# Nanobody mutations against a four-helix bundle copper-binding protein

The target was a four-helix bundle copper-binding protein from Planctomycetaceae.

Target sequence: MKTLLAFCATLGLLMVTSTASAHTSPEDLAARCVGAVNGIVDRCQNAAADETQECLQKIRRLLAEGRERAARRVAADCIESATERTENCAKRINRICDECVDQLVSLGAPQLARRVNSACEDAISDLRSTLQRQKNAIRSAFGG

Starting nanobody, numbered sequentially along the chain: EVQLVESGGGLVQAGGSLRLSCVASGITIDDAFMAWYRQPPGNERDWVATIVGGSTYYADSVKGRFTVSRDNAKNTLYLQMNSLEPEDTATYYCWDFETGIWGQGTLVTVSS

Predicted complex (target, then binder):
């Protein structure tokens, strides 16, 4: 439909059809990358909170029954599970971050890639801090 | 379980066209953050194109020749490849940013 495109071009109002397949800004991609990483952090932090609550409930129940050796085994298993979860979350974040950084560099936006990488490093640091808090909470169930 | 299944690869003459499909299950692609990558024989994976929301992004080597799109009703991501060159020969993968899941790939061979 040749006349429709010519008519749209003369009006200057209908650039939308030609932009349907055009690039958008690397800034938008960087923001989406950070959003995806933050979403993973949120899900991992929620799982960590749930795991800690369940673990502490089991430990407290066993201690109330006078079963301290069994409670300490549960604590060790919980710490091992929390450590594994944290490492898996960090691996997933690193994979996504490597790809986002690569794409932003390919788009000629190395400063945006650096910002995304910094957000990724912060995200992994947050996960590791949460793991330490989980360990401390579990160990404190035994009277410190 | 999240799965991505690519199809539509094959042998094509230089200058030809192919459309690749990536059918997703276990996730909805409506506002998905997804990409196409390719791995030439004996080489590392290279980024091809990304779609997120209504925005698309392309590597310089494919701009103007390749178009990414999606069909939400079929939960399918597409890569339309036009003006194919022998250098486009690769296994093509789709990838989901949120889950980090890759498809198993579909081979495209462009003969001269």
């Amino acid at each position: 439909m040749k006349t429709l495109l010519a008519f749209c071009a003369t009006l200057g109002l209908l650039m939308v059809t030609s932009t349907a397949s055009a690039h958008t800004s690397p800034e938008d991609l960087a923001a989406r990358c950070v959003g995806a990483v933050n979403g993973i952090v949120d899900r991992c932090q929620n799982a960590a909170a749930d795991e800690t609550q369940e673990c502490l409930q089991k430990i407290r129940r066993l201690l109330a029954e006078g079963r301290e050796r069994a409670a300490r085994r549960v604590a060790a298993d919980c710490i091992e599970s929390a450590t594994e979860r944290t490492e898996n979350c960090a691996k997933r974040i690193n994979r996504i971050c490597d790809e986002c950084v690569d794409q932003l560099v390919s788009l000629g936006a190395p400063q945006l890639a650096r910002r995304v990488n910094s957000a990724c490093e912060d995200a992994i640091s947050d996960l590791r801090s949460t793991l330490q808090r989980q360990k401390n909470a579990i160990r404190s169930a035994f009277g410190g | 379980e999240v799965q991505l299944v690519e199809s539509g690869g094959g042998l094509v003459q230089a200058g030809g066209s192919l459309r690749l499909s990536c059918v997703a299950s276990g996730i909805t692609i409506d506002d998905a953050f997804m990409a196409w990558y390719r791995q030439p024989p004996g080489n590392e994976r290279d980024w091809v194109a990304t779609i997120v929301g209504g925005s698309t992004y392309y590597a310089d080597s494919v701009k103007g020749r390749f178009t990414v799109s999606r069909d939400n009703a079929k939960n399918t991501l597409y890569l339309q490849m036009n003006s194919l060159e022998p250098e486009d020969t690769a296994t093509y993968y789709c990838w989901d940013f949120e889950t980090g899941i890759w498809g198993q790939g579909t081979l495209v061979t462009v003969s001269s």

All structures and binding changes described here were computed predictions, not experimental observations.

## The CDRs and the target's helical face

The first design changed V to D at position 52 in CDR2, where the valine rested against target R32. Predicted affinity fell sharply, and no reliable complex emerged. Although aspartate can pair with arginine, this spot probably needed nonpolar contact with the arginine's stalk, and nearby target D28 may have repelled the charge.

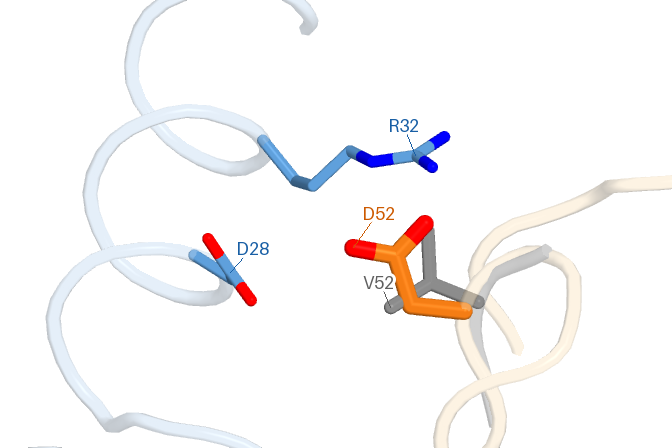
V to D at position 52, overlaid on the earlier pose, with the old side chain gray, the new one orange and target D28 and R32 blue. Throughout, dashed lines are the polar contacts of just the one model drawn; only those that persist from model to model count as bonds in the text.

In CDR3, the mutation F to H at position 97 replaced a ring that lay against target C100. It was predicted to be highly damaging. The binder could not be placed with confidence, perhaps because a polar ring was hard to bury against the largely nonpolar patch around that cysteine.

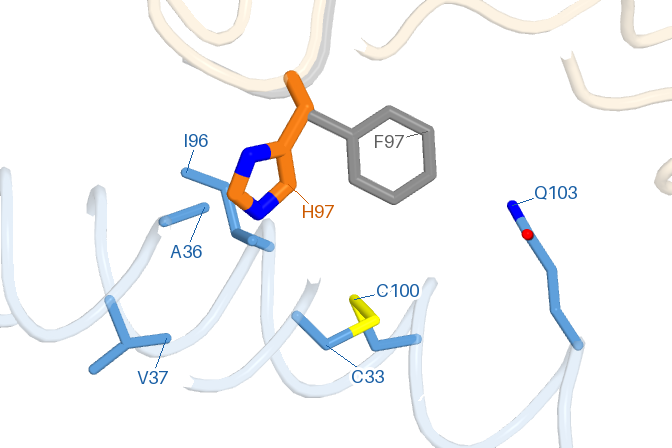
F to H at position 97, overlaid on the earlier pose, with target residues including I96, C100 and Q103.

Next came A to L at position 35, a CDR1 residue that only grazed target Q103. The modelled interaction got much weaker, leaving no dependable pose. Leucine may have been too large for the space between the binder's Y37 and T50, both hydrogen-bonded to target Q103.

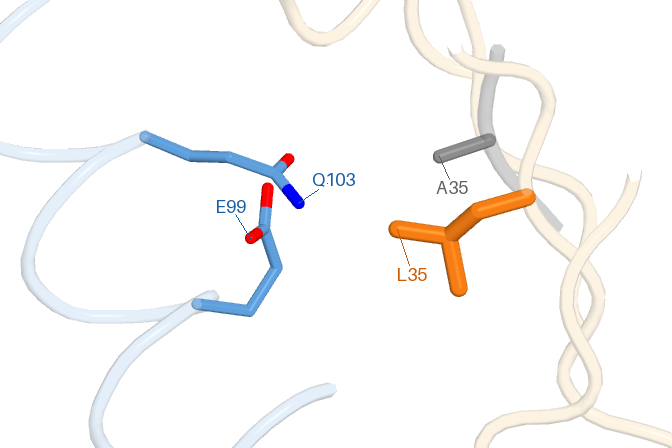
A to L at position 35, with target E99 and Q103.

The mutation T to S at position 56 trimmed a CDR2 side chain that brushed target H23 and T24. Predicted binding was essentially unchanged. Serine made similarly faint contacts with target A22, H23 and T24, so the lost methyl group had probably contributed little. Threonine was kept.

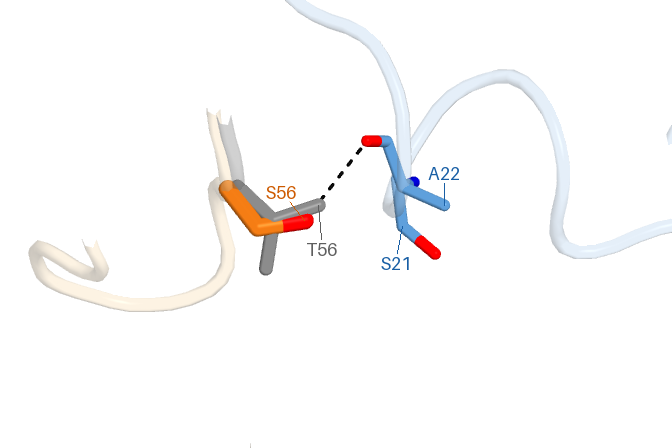
T to S at position 56, with target S21 and A22.

In CDR1, F to S at position 33 removed a ring that sat against target L29, R32 and C33. This was expected to reduce affinity severely, and the binding mode became uncertain. A small polar side chain presumably could not cover that mostly hydrophobic stretch of helix.

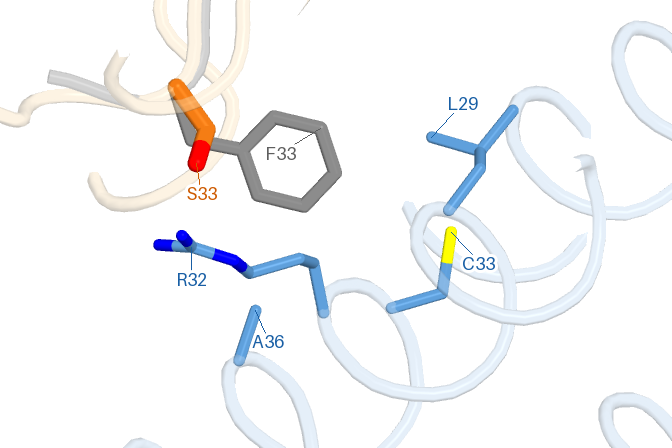
F to S at position 33, overlaid on the earlier pose, with target L29, R32, C33 and A36.

Still on the starting sequence, F to A at position 97 took away the ring touching target C100. Predicted affinity rose, and this became the best design so far. Alanine only skimmed target I96, but the binder's F33 now reached C100. The likely explanation was that a small residue let F33 settle into the patch, whereas histidine had kept much of the bulk and added polarity.

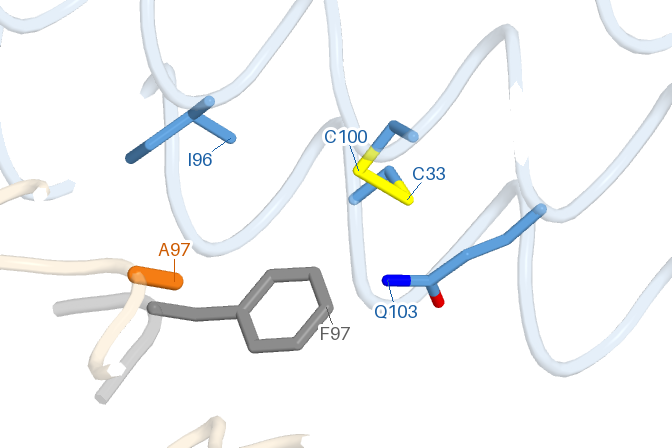
F to A at position 97, with target C33, I96, C100 and Q103.

## CDR2 and neighbouring CDR1

With A97 in place, the next mutation was G to S at position 54, where glycine had marginal contact with target S21. It was predicted to be tolerated, without a clear gain. Serine found no lasting partner on the target and probably faced solvent, so glycine stayed.

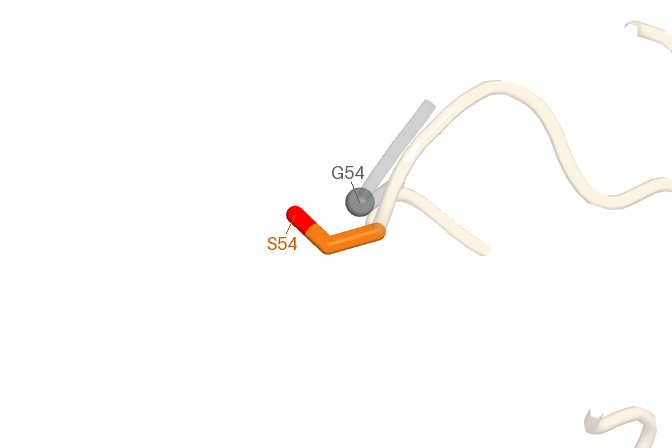
G to S at position 54, with no target residue close enough to draw.

The mutation Y to D at position 57 replaced a tyrosine that hydrogen-bonded to the backbone of target H23 and L29 and leaned on T24, S25 and L29. Predicted binding was greatly reduced, with no trustworthy pose. Aspartate probably lacked the reach and flat surface to cover this junction of loop and helix, and it brought negative charge near target D28.

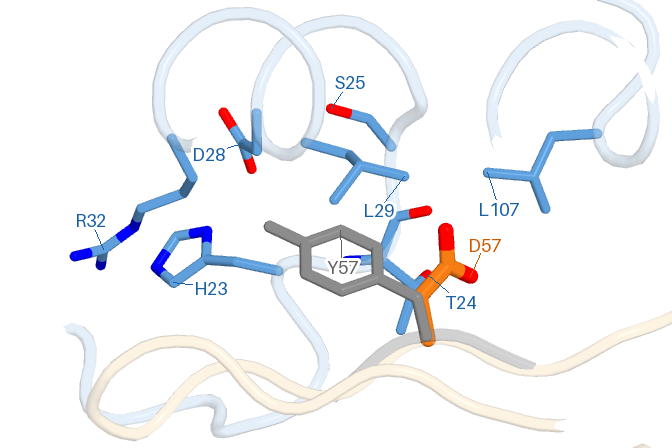
Y to D at position 57, overlaid on the earlier pose, with target residues including H23, T24, S25, D28 and L29.

Another design carried F to W at position 33, whose ring now touched target L29, R32, C33 and C100. Predicted affinity dropped steeply, and the complex was poorly defined. Given the earlier serine result, the site seemed to need a hydrophobic ring of limited size.

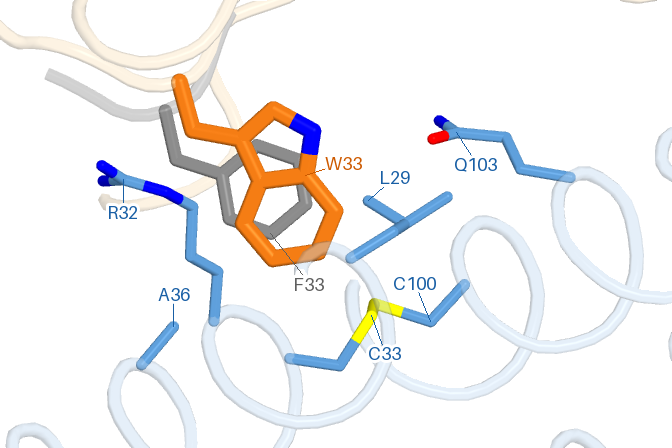
F to W at position 33, with target residues including L29, R32, C33 and C100.

The mutation S to Y at position 55 enlarged a CDR2 residue that lay against target H23. The modelled interaction got weaker, and serine was retained. Tyrosine contacted target T24 and R32 instead of H23. Its bulk may have disturbed the fit against the target's loop, though the contacts alone did not explain the loss.

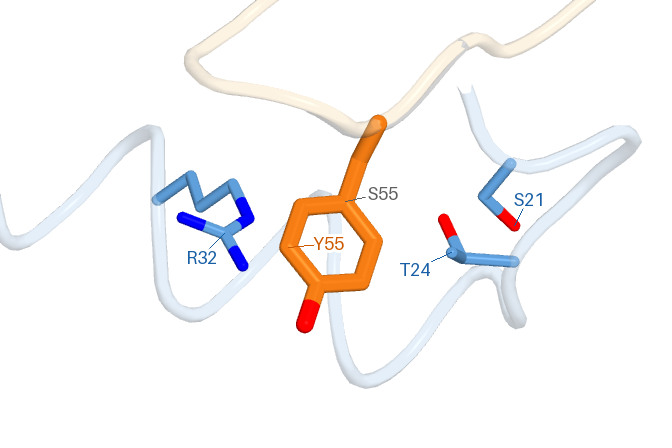
S to Y at position 55, with the old binder overlaid on the new pose and target S21, T24 and R32.

Then came Y to W at position 57, replacing the ring that touched target T24, S25 and L29 and bonded to the backbone of H23 and L29. This was predicted to be advantageous and gave the new best design so far. Tryptophan hydrogen-bonded to the backbone of target T24 and S25 and lay across T24, D28, L29 and L107. Unlike aspartate, the broad indole could apparently bridge the loop and both neighbouring helices while still donating a hydrogen bond.

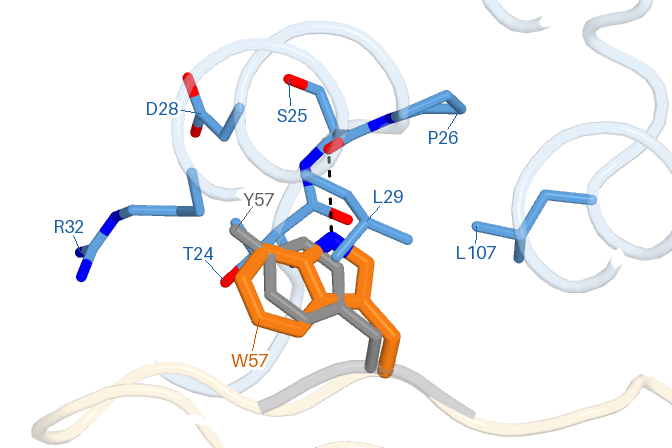
Y to W at position 57, with target residues including T24, S25, D28, L29 and L107.

On the design carrying W57 and A97, Y to Q at position 58 altered a residue that only just reached target L107. The mutation was expected to reduce affinity greatly, and it yielded no credible pose. So faint a contact could not account for this; the tyrosine may instead have supported the binder's own structure around CDR2.

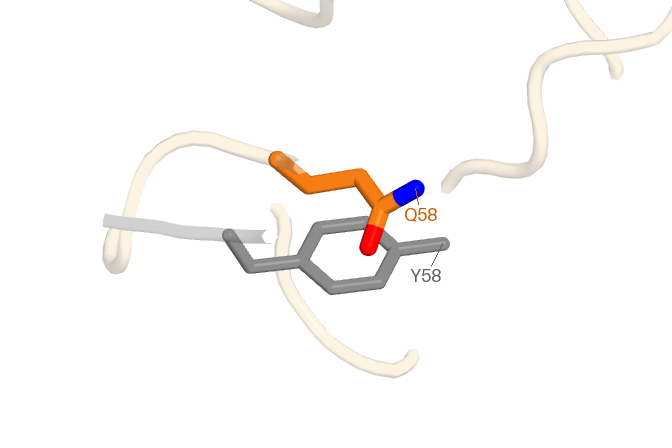
Y to Q at position 58, with no target residue close enough to draw.

## The base of CDR3 and the adjacent loops

The mutation W to H at position 95 shrank a CDR3 ring that pressed against target E99. Predicted binding was improved, making this the best design so far. Histidine formed a hydrogen bond to E99, probably suiting the carboxylate better than a bulky, mostly nonpolar ring had.

Other contacts shifted too, and may have contributed. The binder's F33 left target R32 for L29 and I96, its V52 gained a backbone hydrogen bond with target R32, and its W102 lost contact with target E99.

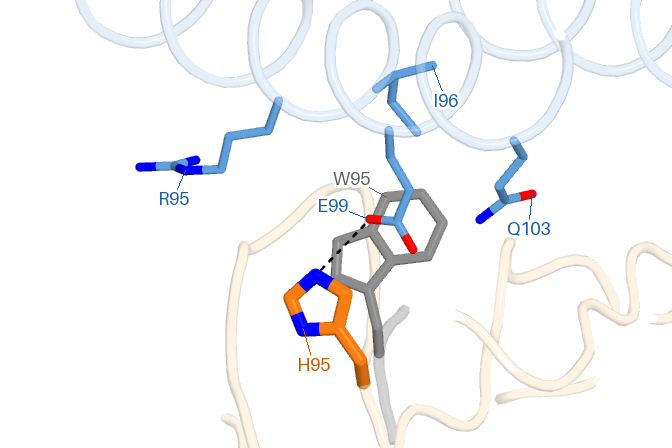
W to H at position 95, with target R95, I96, E99 and Q103.

With H95, W57 and A97 present, F to W at position 33 was tried again, the phenylalanine now touching target L29, C33, I96 and C100. Predicted affinity fell, though less steeply than before, and phenylalanine remained. Tryptophan kept those contacts and added target R32 and A36, but binder W57 lost target L107 and binder E98 lost target I96. The larger ring probably pushed other parts of the interface apart.

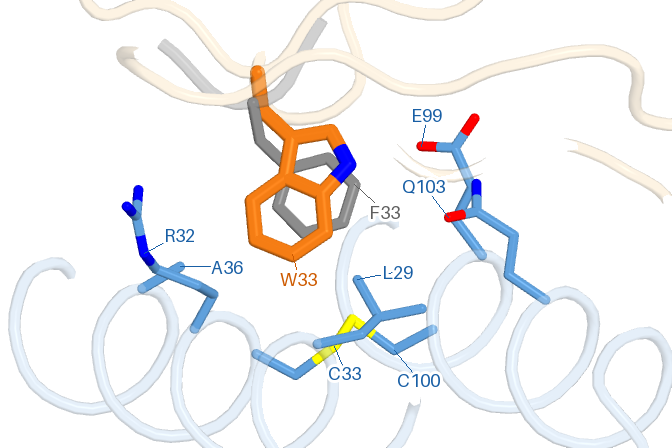
F to W at position 33, with target residues including L29, R32, C33, A36 and C100.

The mutation G to D at position 54 added charge where glycine had lightly touched target S21 and R32. Predicted affinity stayed about level, so the change was not carried forward. Like serine, aspartate made no persistent target contact despite the nearby arginine, which again suggested an exposed position.

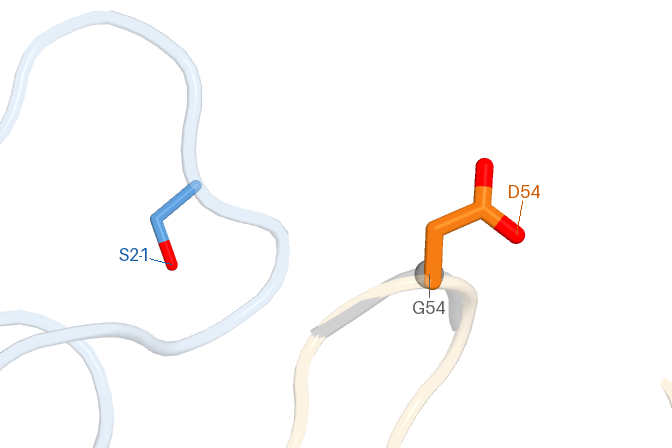
G to D at position 54, with target S21.

## The resulting interface

The best design overall combined F to A at position 97, Y to W at position 57 and W to H at position 95. Its interface was modelled with confidence, and its predicted binding was much stronger than that of the starting nanobody.

Final sequence: EVQLVESGGGLVQAGGSLRLSCVASGITIDDAFMAWYRQPPGNERDWVATIVGGSTWYADSVKGRFTVSRDNAKNTLYLQMNSLEPEDTATYYCHDAETGIWGQGTLVTVSS

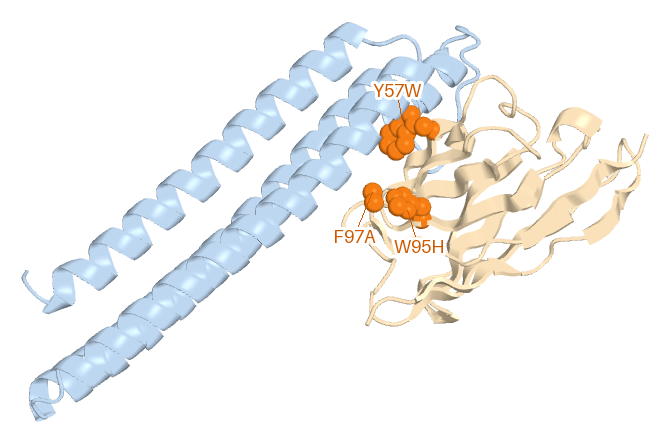
The final complex, with the target pale blue, the binder pale orange and side chains that differ from the start as orange spheres.

## What the target wants from a binder

The predictions favored phenylalanine at binder position 33, covering target L29, C33, I96 and C100, with a small alanine at 97 apparently leaving it room. They favored tryptophan at binder position 57, spanning target T24, S25, L29 and L107, and a compact hydrogen-bonding histidine at 95, facing target E99. Nonpolar V52 suited its place against target R32.

Several binder residues supported the modelled interface but were never varied. Y37 hydrogen-bonded to target E99 and Q103, T50 also bonded to Q103, W47 covered Q103, S106 and L107, and E98 formed salt bridges with R43 and R92.

On the binder, the predictions argued against aspartate at 52 or 57, histidine at 97, serine or tryptophan at 33, added bulk at 35 or 55, and glutamine in place of Y58. Positions 54 and 56 accepted the small polar substitutions tried, with no predicted benefit.